# A nanobody against a YCII-related domain

A glutamate on a strand of the target, a YCII-related domain-containing protein, sits at the centre of this binding site. The starting nanobody reaches both its charged side chain and its backbone. All structures and binding effects described here come from computation, not experiment.

Target sequence: MEYMILIYADEARYEAMEEGQMASLMAEFAGYTQALEAAGVLRGGGELAPVGSATSVRVRNGKPVVTDGPFAETKEQLGGYYLLACANLDEALVWAGRCPVASLGTIEVRPVTA

Starting nanobody: EVQLVESGGGLVQPGGSLRLSCAASGSIAINVDKAWYRQAPGKGRELVAGISRRWFTDYADSVKGRFTISRDNAKNTLYLQMNSLRPEDTAVYYCAFKEYFRESGKSIEYWGQGTLVTVSS

The two are predicted to dock like this:
């Protein structure tokens, strides 16, 4: 079954990190992605642009309404994702807990339905 | 003004190695998306390797396992280690930095002038 690993982090906190901590975090992500690939579970992933670059769209009475910014303002912002093919939720949660951001922010695990 | 200067290109035999450098000068933020692109004669520019501002590195399938992207934020320098070079790696290599401005949501792309890599026997 496929699972979305949704990575939420406080952008302002990251911008305040020391260079050494940023470099360490990047190296942890490289190792994490390599482990996902080696286990054969990785199906996709990406880092999103800063939340300020978001555009929200909705349709009301057949008319598009387009607004700058994210749908909601939050303390932690969606910053990236993985798509994993895991045997079950327990496996997906193990991988979510190993994500480097799990100790700094929040990882949301959501099954992908057909 | 922001300037990106590539170096480290040259002529190398198949199976050889090169290390490209891209030095950034001017007032660009350190934590921006950075990438190496290449353009072979008569072809379009293609992504070779990218390093996102926070978390990810990415590689074209054709270079995966042979090339390694890295950065040195203290020197604001981007690197590409190219091993096991093949004739099809022959191209002009460009570095690119992409900065997003949080208040406006706009982005600016900065490009270097390019450095030639020739792989031939």
């Amino acid at each position: 079954m496929e699972y979305m690993i949704l990575i939420y982090a406080d952008e302002a906190r990251y911008e305040a990190m020391e260079e050494g901590q940023m470099a360490s975090l990047m190296a942890e992500f490289a190792g994490y992605t390599q482990a996902l690939e080696a286990a054969g579970v990785l199906r996709g992933g990406g880092e999103l642009a800063p939340v300020g670059s978001a555009t929200s769209v909705r349709v009301r009475n057949g008319k598009p309404v387009v607004t700058d910014g994210p749908f909601a303002e939050t303390k932690e912002q969606l910053g990236g994702y993985y798509l994993l093919a895991c045997a079950n939720l327990d496996e997906a949660l193990v991988w979510a807990g190993r994500c480097p951001v799990a100790s700094l922010g929040t990882i949301e695990v959501r099954p992908v339905t057909a | 003004e922001v300037q990106l200067v590539e170096s480290g290109g040259g002529l190398v035999q198949p199976g050889g190695s090169l290390r490209l450098s891209c030095a950034a000068s001017g007032s660009i933020a350190i934590n921006v998306d950075k990438a190496w692109y290449r353009q072979a004669p008569g072809k379009g520019r293609e992504l070779v390797a990218g390093i996102s501002r926070r978390w990810f590195t990415d590689y074209a399938d054709s270079v995966k396992g042979r090339f390694t992207i890295s950065r040195d934020n203290a020197k604001n320098t981007l690197y590409l280690q190219m091993n096991s070079l093949r004739p099809e790696d022959t191209a002009v290599y460009y570095c690119a930095f992409k900065e997003y401005f949080r208040e406006s949501g706009k982005s600016i792309e900065y490009w270097g002038q390019g450095t030639l890599v020739t792989v031939s026997s």

The glutamate is the target's Glu47. Numbering is sequential along each chain, without an antibody numbering scheme. Each round makes one replacement in the nanobody and compares it with the parent sequence, the best design so far.

## Contacts along the central strand

In CDR3, Tyr100 rests on the target's Ala49, Pro50 and Ser53. What does Tyr100 to Ala do?

Result: Predicted affinity is about unchanged, and the parent stays. Alanine only grazes Ala49 and Ser53, and the salt bridge from the binder's Arg102 to the target's Glu11 disappears. The tyrosine ring seems dispensable in this pose.

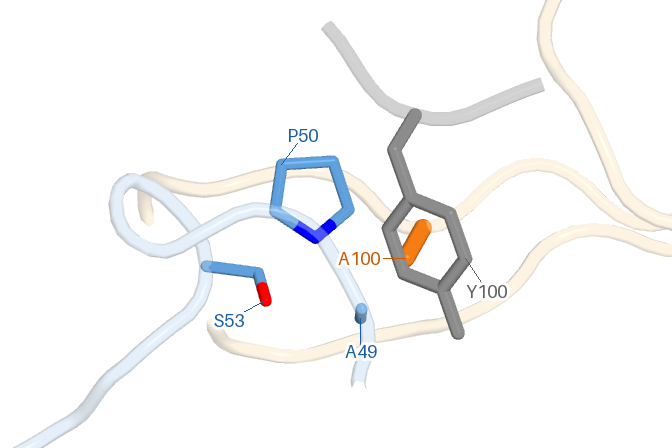
Tyr100 to Ala beside Ala49, Pro50 and Ser53, with the old side chain gray, the new one orange and target residues blue. The close-ups each come from a single predicted structure, whose polar contacts are dashed; the text goes by what most predictions agree on, which may be fewer bonds.

In CDR2, Trp55 lies against the target's Ile7, Leu25, Phe29, Glu47, Gly79, Gly80 and Val101, with a backbone hydrogen bond to Glu47. How does Trp55 to Glu fare?

Result: The variant ranks far lower, and no reliable pose emerges. Glutamate probably leaves this largely nonpolar pocket underfilled while bringing negative charge near Glu47.

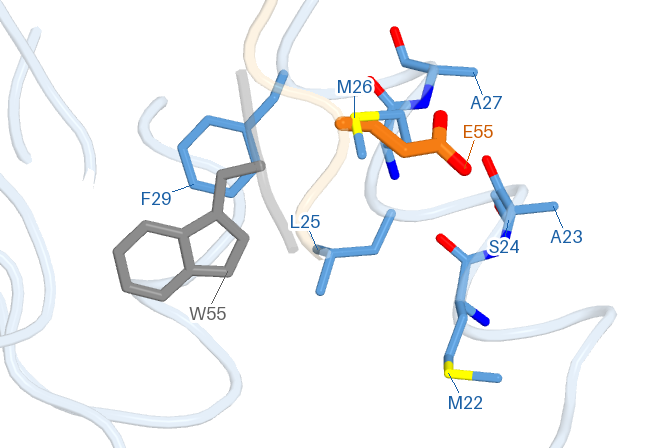
Trp55 to Glu, laid onto the parent's pose, near the target's Leu25, Met26 and Phe29.

What about Trp55 to Asp, a shorter side chain in the same pocket?

Result: Predicted affinity falls steeply, with no dependable pose. Aspartate carries the same charge and presumably replaces even less of the ring's surface.

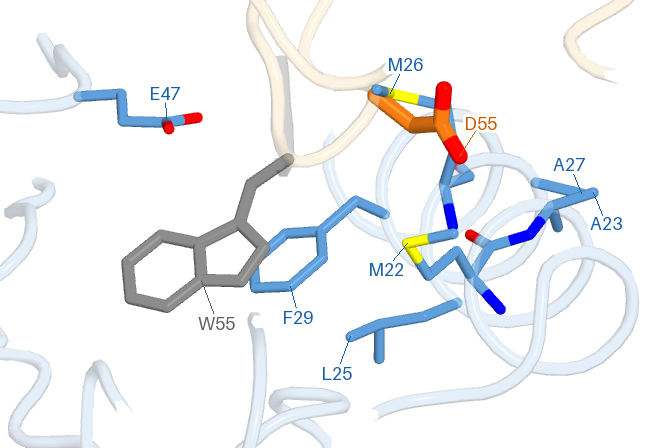
Trp55 to Asp, laid onto the parent's pose, near the target's Leu25, Phe29 and Glu47.

The binder's Ser52 touches the target's Glu47 and hydrogen-bonds to it. What follows from Ser52 to Ala?

Result: This is a poorer predicted binder. Alanine still touches Glu47 but has no hydroxyl to bond with it, a likely cause of the decline. The Arg102 salt bridge goes too, although the binder's Phe56 gains a backbone hydrogen bond to Glu47.

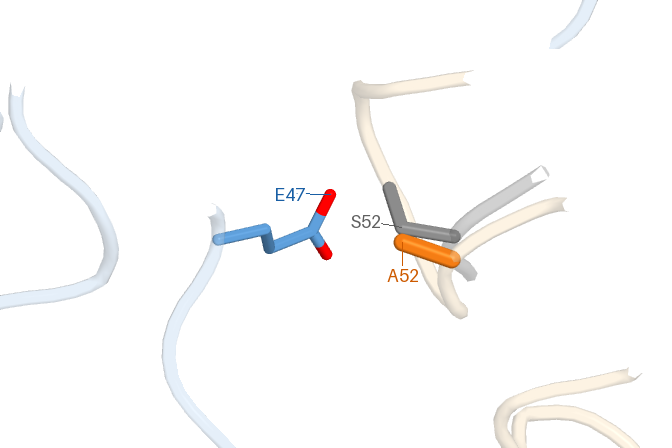
Ser52 to Ala beside the target's Glu47.

Phe56 in CDR2 covers the target's Phe29, Gly46, Glu47 and Tyr82. How does Phe56 to Trp compare?

Result: The two rank about level, so phenylalanine stays. Tryptophan meets Gly45, Gly46, Glu47 and Tyr82 and makes a backbone hydrogen bond to Glu47. It leaves Phe29, and some packing elsewhere is lost, so gains and losses may cancel.

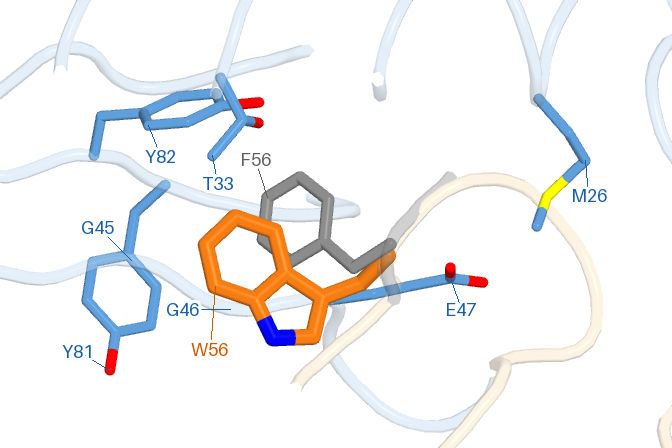
Phe56 to Trp beside the target's Gly45, Gly46, Glu47 and Tyr82.

Phe56 to Met puts a flexible, nonpolar chain on that same patch. What happens?

Result: The design is expected to be a much weaker binder, and its placement is uncertain. Hydrophobicity alone seems insufficient. Glycines leave a strand's backbone exposed, and a flat ring may cover it better.

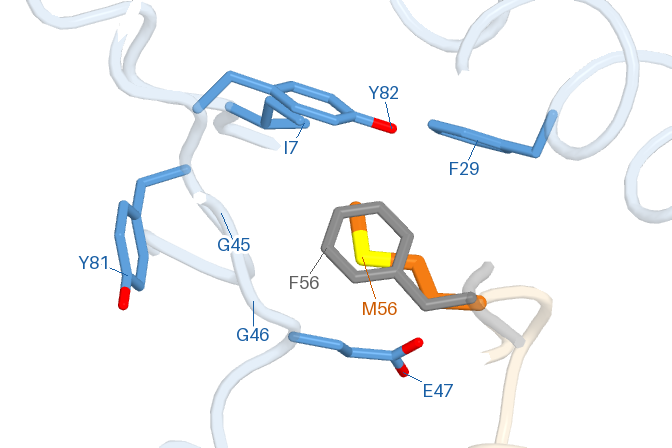
Phe56 to Met near the target's Phe29, Gly45, Gly46 and Tyr82.

## Between the strand and the helices

The binder's Arg54 leans on the target's Tyr14 and holds Glu47 through a salt bridge and a backbone hydrogen bond. What is the effect of Arg54 to Val?

Result: Predicted affinity rises, and this becomes the parent sequence. The pose shifts, with valine against Met26, Phe29 and Glu47 and the backbone bond intact. In CDR1, Ile30 gains contact with the target's Glu19, Met22 and Ala23. A compact side chain apparently lets the nanobody settle against this helix, outweighing the lost salt bridge.

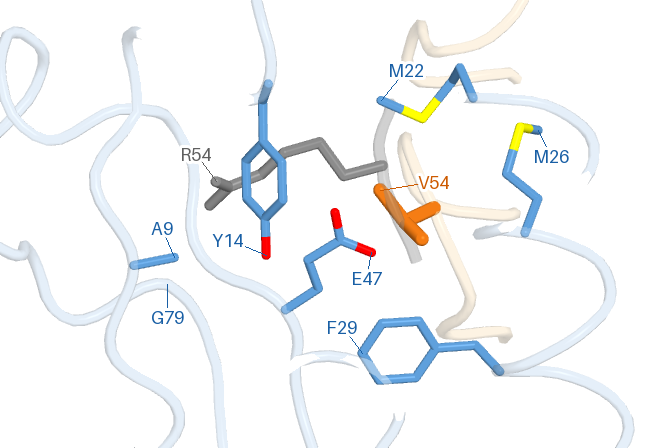
Arg54 to Val among the target's Tyr14, Met26, Phe29 and Glu47.

In the new parent, the binder's Phe56 lies over the target's Gly45 and Gly46. Where does Phe56 to His lead?

Result: It ranks far lower, without a trustworthy pose. Histidine is flat but smaller and more polar, so the patch may need a broad, hydrophobic ring.

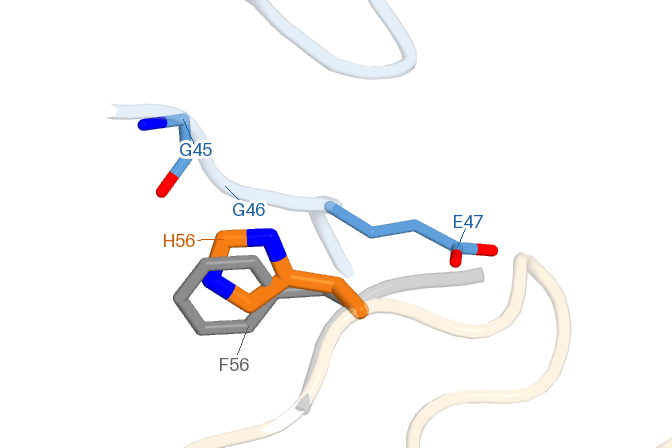
Phe56 to His, laid onto the parent's pose, by the target's Gly45, Gly46 and Glu47.

And Phe56 to Ser, which sets a small hydroxyl over those glycines?

Result: Predicted affinity falls sharply, and the complex cannot be modelled reliably. Serine probably leaves the strand uncovered.

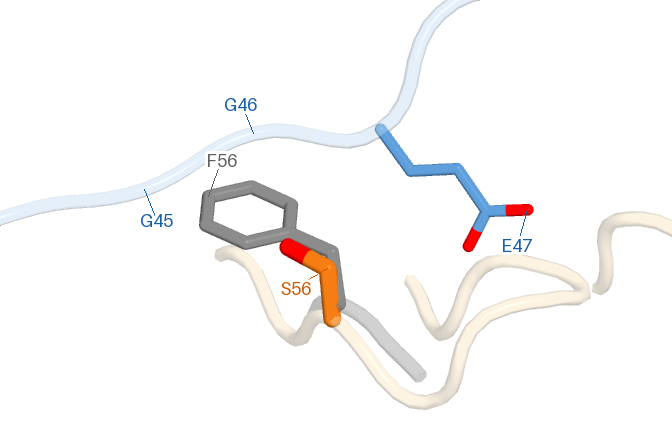
Phe56 to Ser, laid onto the parent's pose, by the target's Gly45, Gly46 and Glu47.

Arg102 in CDR3 now runs along the target's Glu11, Ala12 and Glu15, forming a salt bridge with Glu15. What comes of Arg102 to Ser?

Result: A weaker binder is expected. The pose moves, serine touches Gly52 instead, and the binder's Ile30 loses Met22, Ala23 and Met26. Arginine's reach and charge may help anchor the nanobody on this acidic helix.

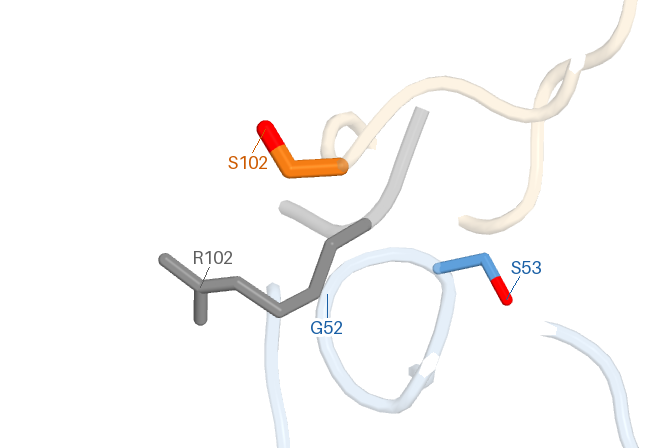
Arg102 to Ser near the target's Gly52 and Ser53, with the old binder laid onto the new pose.

The binder's Trp55 now contacts the target's Phe29, Gly45, Gly46, Glu47 and Tyr82, and still makes its backbone bond to Glu47. How does Trp55 to His turn out?

Result: The variant is a far poorer predicted binder, with no credible pose. Histidine is usually uncharged, so charge is unlikely to be the whole explanation at this position. Losing tryptophan's large nonpolar surface fits all three replacements.

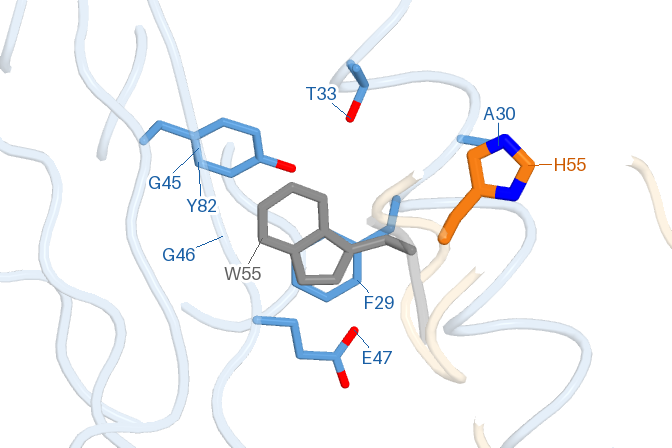
Trp55 to His, laid onto the parent's pose, near the target's Phe29, Glu47 and Tyr82.

The binder's Phe56 still covers the target's Gly45 and Gly46. What does Phe56 to Trp do with Val54 in place?

Result: It ranks higher and is carried forward. Tryptophan spans Leu42, Gly44, Gly45, Gly46 and Tyr82 and hydrogen-bonds to the backbone of Gly45, while the binder's Trp55 regains the target's Ile7. This replacement was neutral alongside Arg54, so the shifted pose probably gives the larger ring a better fit.

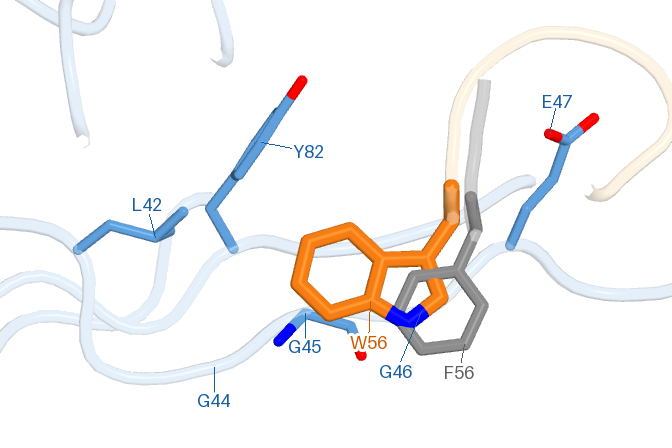
Phe56 to Trp along the target's Leu42, Gly44, Gly45, Gly46 and Tyr82.

## CDR3 and the flanks of the site

The binder's Tyr100 currently rests on the target's Ala49 and Pro50. How does Tyr100 to Trp fare?

Result: Predicted affinity rises, giving a new parent. Tryptophan keeps both contacts and reaches Ser53, and the binder's Glu103 no longer sits near the like-charged Glu15 of the target. Either change could help. Since alanine cost nothing in the starting design, this spot seems to reward a large ring without requiring one.

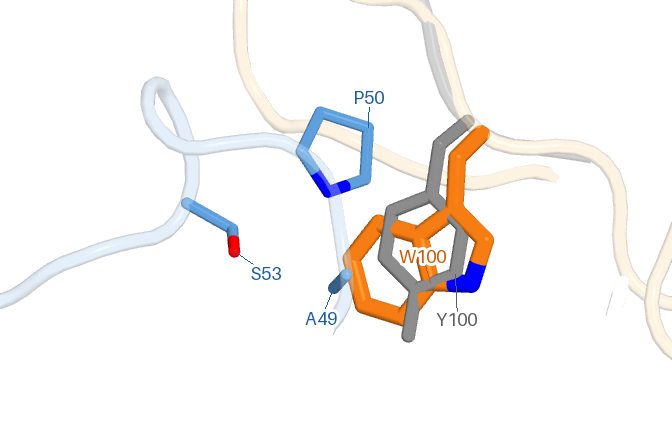
Tyr100 to Trp against the target's Ala49, Pro50 and Ser53.

Gly105 in CDR3 just brushes the target's Gly52 and Ser53. What happens with Gly105 to Pro?

Result: The design ranks far lower. Proline brushes the same residues, so local contacts do not explain the drop. Its rigid backbone may reshape the loop and tilt the nanobody, since the binder's Ile30 loses Met22, Ala23 and Met26.

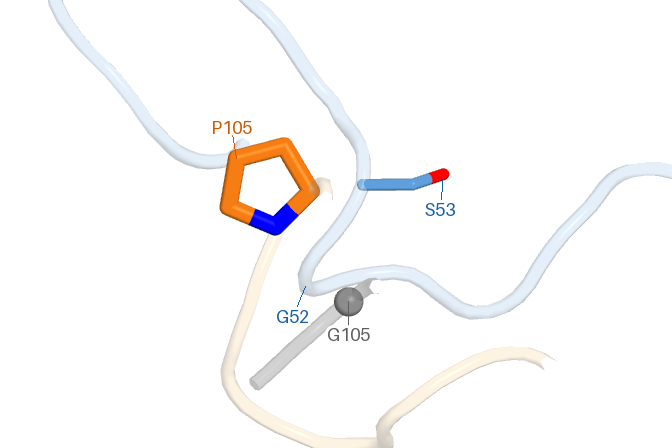
Gly105 to Pro near the target's Gly52 and Ser53.

The binder's Val54 nestles among the target's Leu25, Met26, Phe29 and Glu47, with a backbone bond to Glu47. What does Val54 to Tyr bring?

Result: Predicted affinity falls. Tyrosine keeps its Glu47 contacts but turns to Tyr14 and Met22, and the binder's Ser52 loses its hydrogen bond. Like arginine, which also reached Tyr14, it may be too long for the space valine occupies.

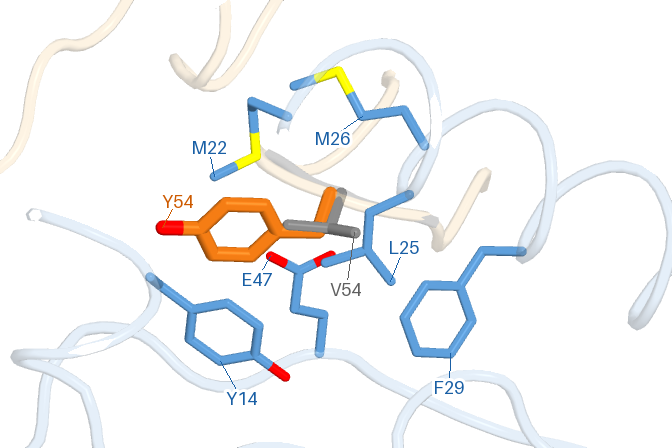
Val54 to Tyr among the target's Tyr14, Met22, Leu25, Met26, Phe29 and Glu47.

The binder's Arg102 still lies along the target's Glu11 and Ala12 and pairs with Glu15. How does Arg102 to Leu compare?

Result: It is a poorer predicted binder. Leucine touches Glu11, Glu15 and Pro50 but cannot form a salt bridge, and the binder's Ser52 and Arg53 lose their bonds to Glu47. Together with serine's result, this suggests that positive charge matters here.

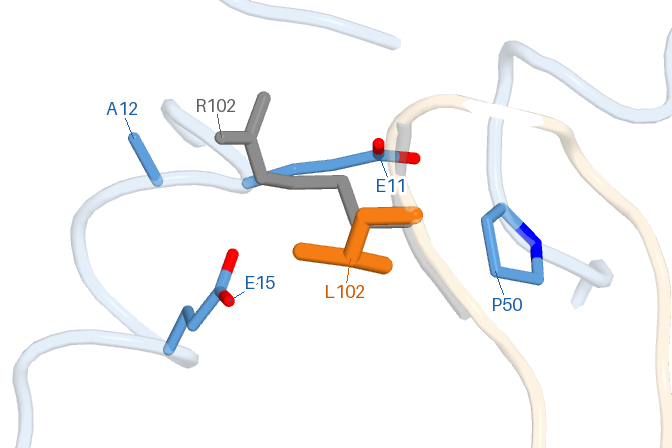
Arg102 to Leu by the target's Glu11, Ala12, Glu15 and Pro50.

Ile30 in CDR1 sits against the target's Glu19, Met22, Ala23 and Met26. What is the effect of Ile30 to Lys?

Result: A much weaker binder is expected. Lysine finds no lasting contact despite the glutamates along this helix, and several CDR2 contacts are lost. This face of the helix seems to favor nonpolar packing over charge pairing.

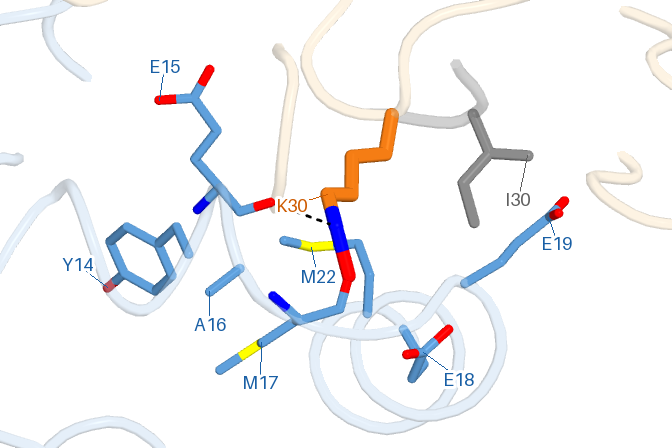
Ile30 to Lys near the target's Glu15, Glu18, Glu19 and Met22.

The binder's Arg53 forms a salt bridge with the target's Glu47, hydrogen-bonds to the backbone of Leu48 and touches Pro50. What does Arg53 to Lys do?

Result: Predicted affinity holds about steady, and arginine is retained. Lysine leaves Pro50 but makes both polar interactions, which probably explains why it serves equally well.

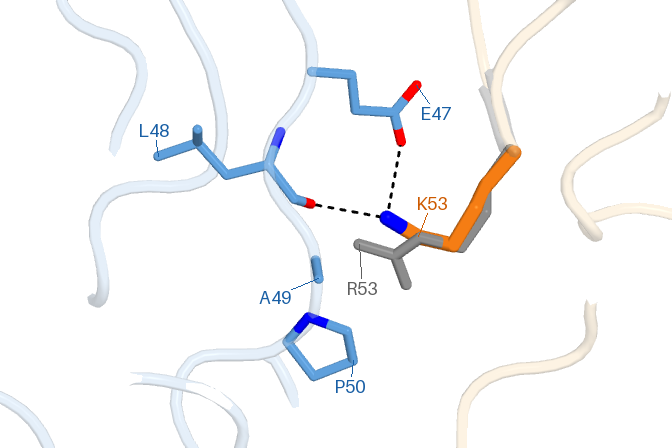
Arg53 to Lys beside the target's Glu47, Leu48 and Pro50.

## What the target wants

The best design combines Arg54 to Val, Phe56 to Trp and Tyr100 to Trp. It ranks far higher than the start, with moderate confidence in its modelled interface.

Final nanobody: EVQLVESGGGLVQPGGSLRLSCAASGSIAINVDKAWYRQAPGKGRELVAGISRVWWTDYADSVKGRFTISRDNAKNTLYLQMNSLRPEDTAVYYCAFKEWFRESGKSIEYWGQGTLVTVSS

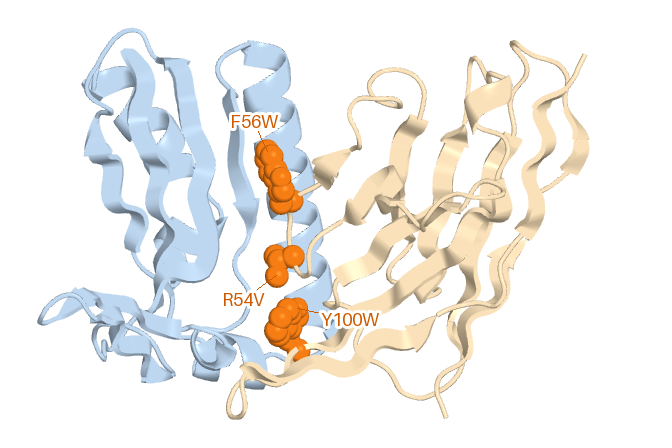
The final complex, with the target pale blue, the binder pale orange and the side chains that differ from the start as orange spheres.

The predictions favor an interface built on CDR2. Around the target's Glu47, they prefer a hydrogen-bonding serine at binder position 52 and accept arginine or lysine at 53. Position 54 suits compact, nonpolar valine against the target's Met26 and Phe29. Tryptophan at 55 fills the neighbouring pocket, and with Val54 present, another at 56 best covers the glycine-rich strand.

On the flanks, the predictions favor isoleucine at binder position 30 against the target's methionines, tryptophan at 100 over Pro50, and arginine at 102 beside Glu15. They argue against smaller or polar side chains at 55 and 56, long ones at 54, lysine at 30, loss of the charge at 102, and proline in place of Gly105.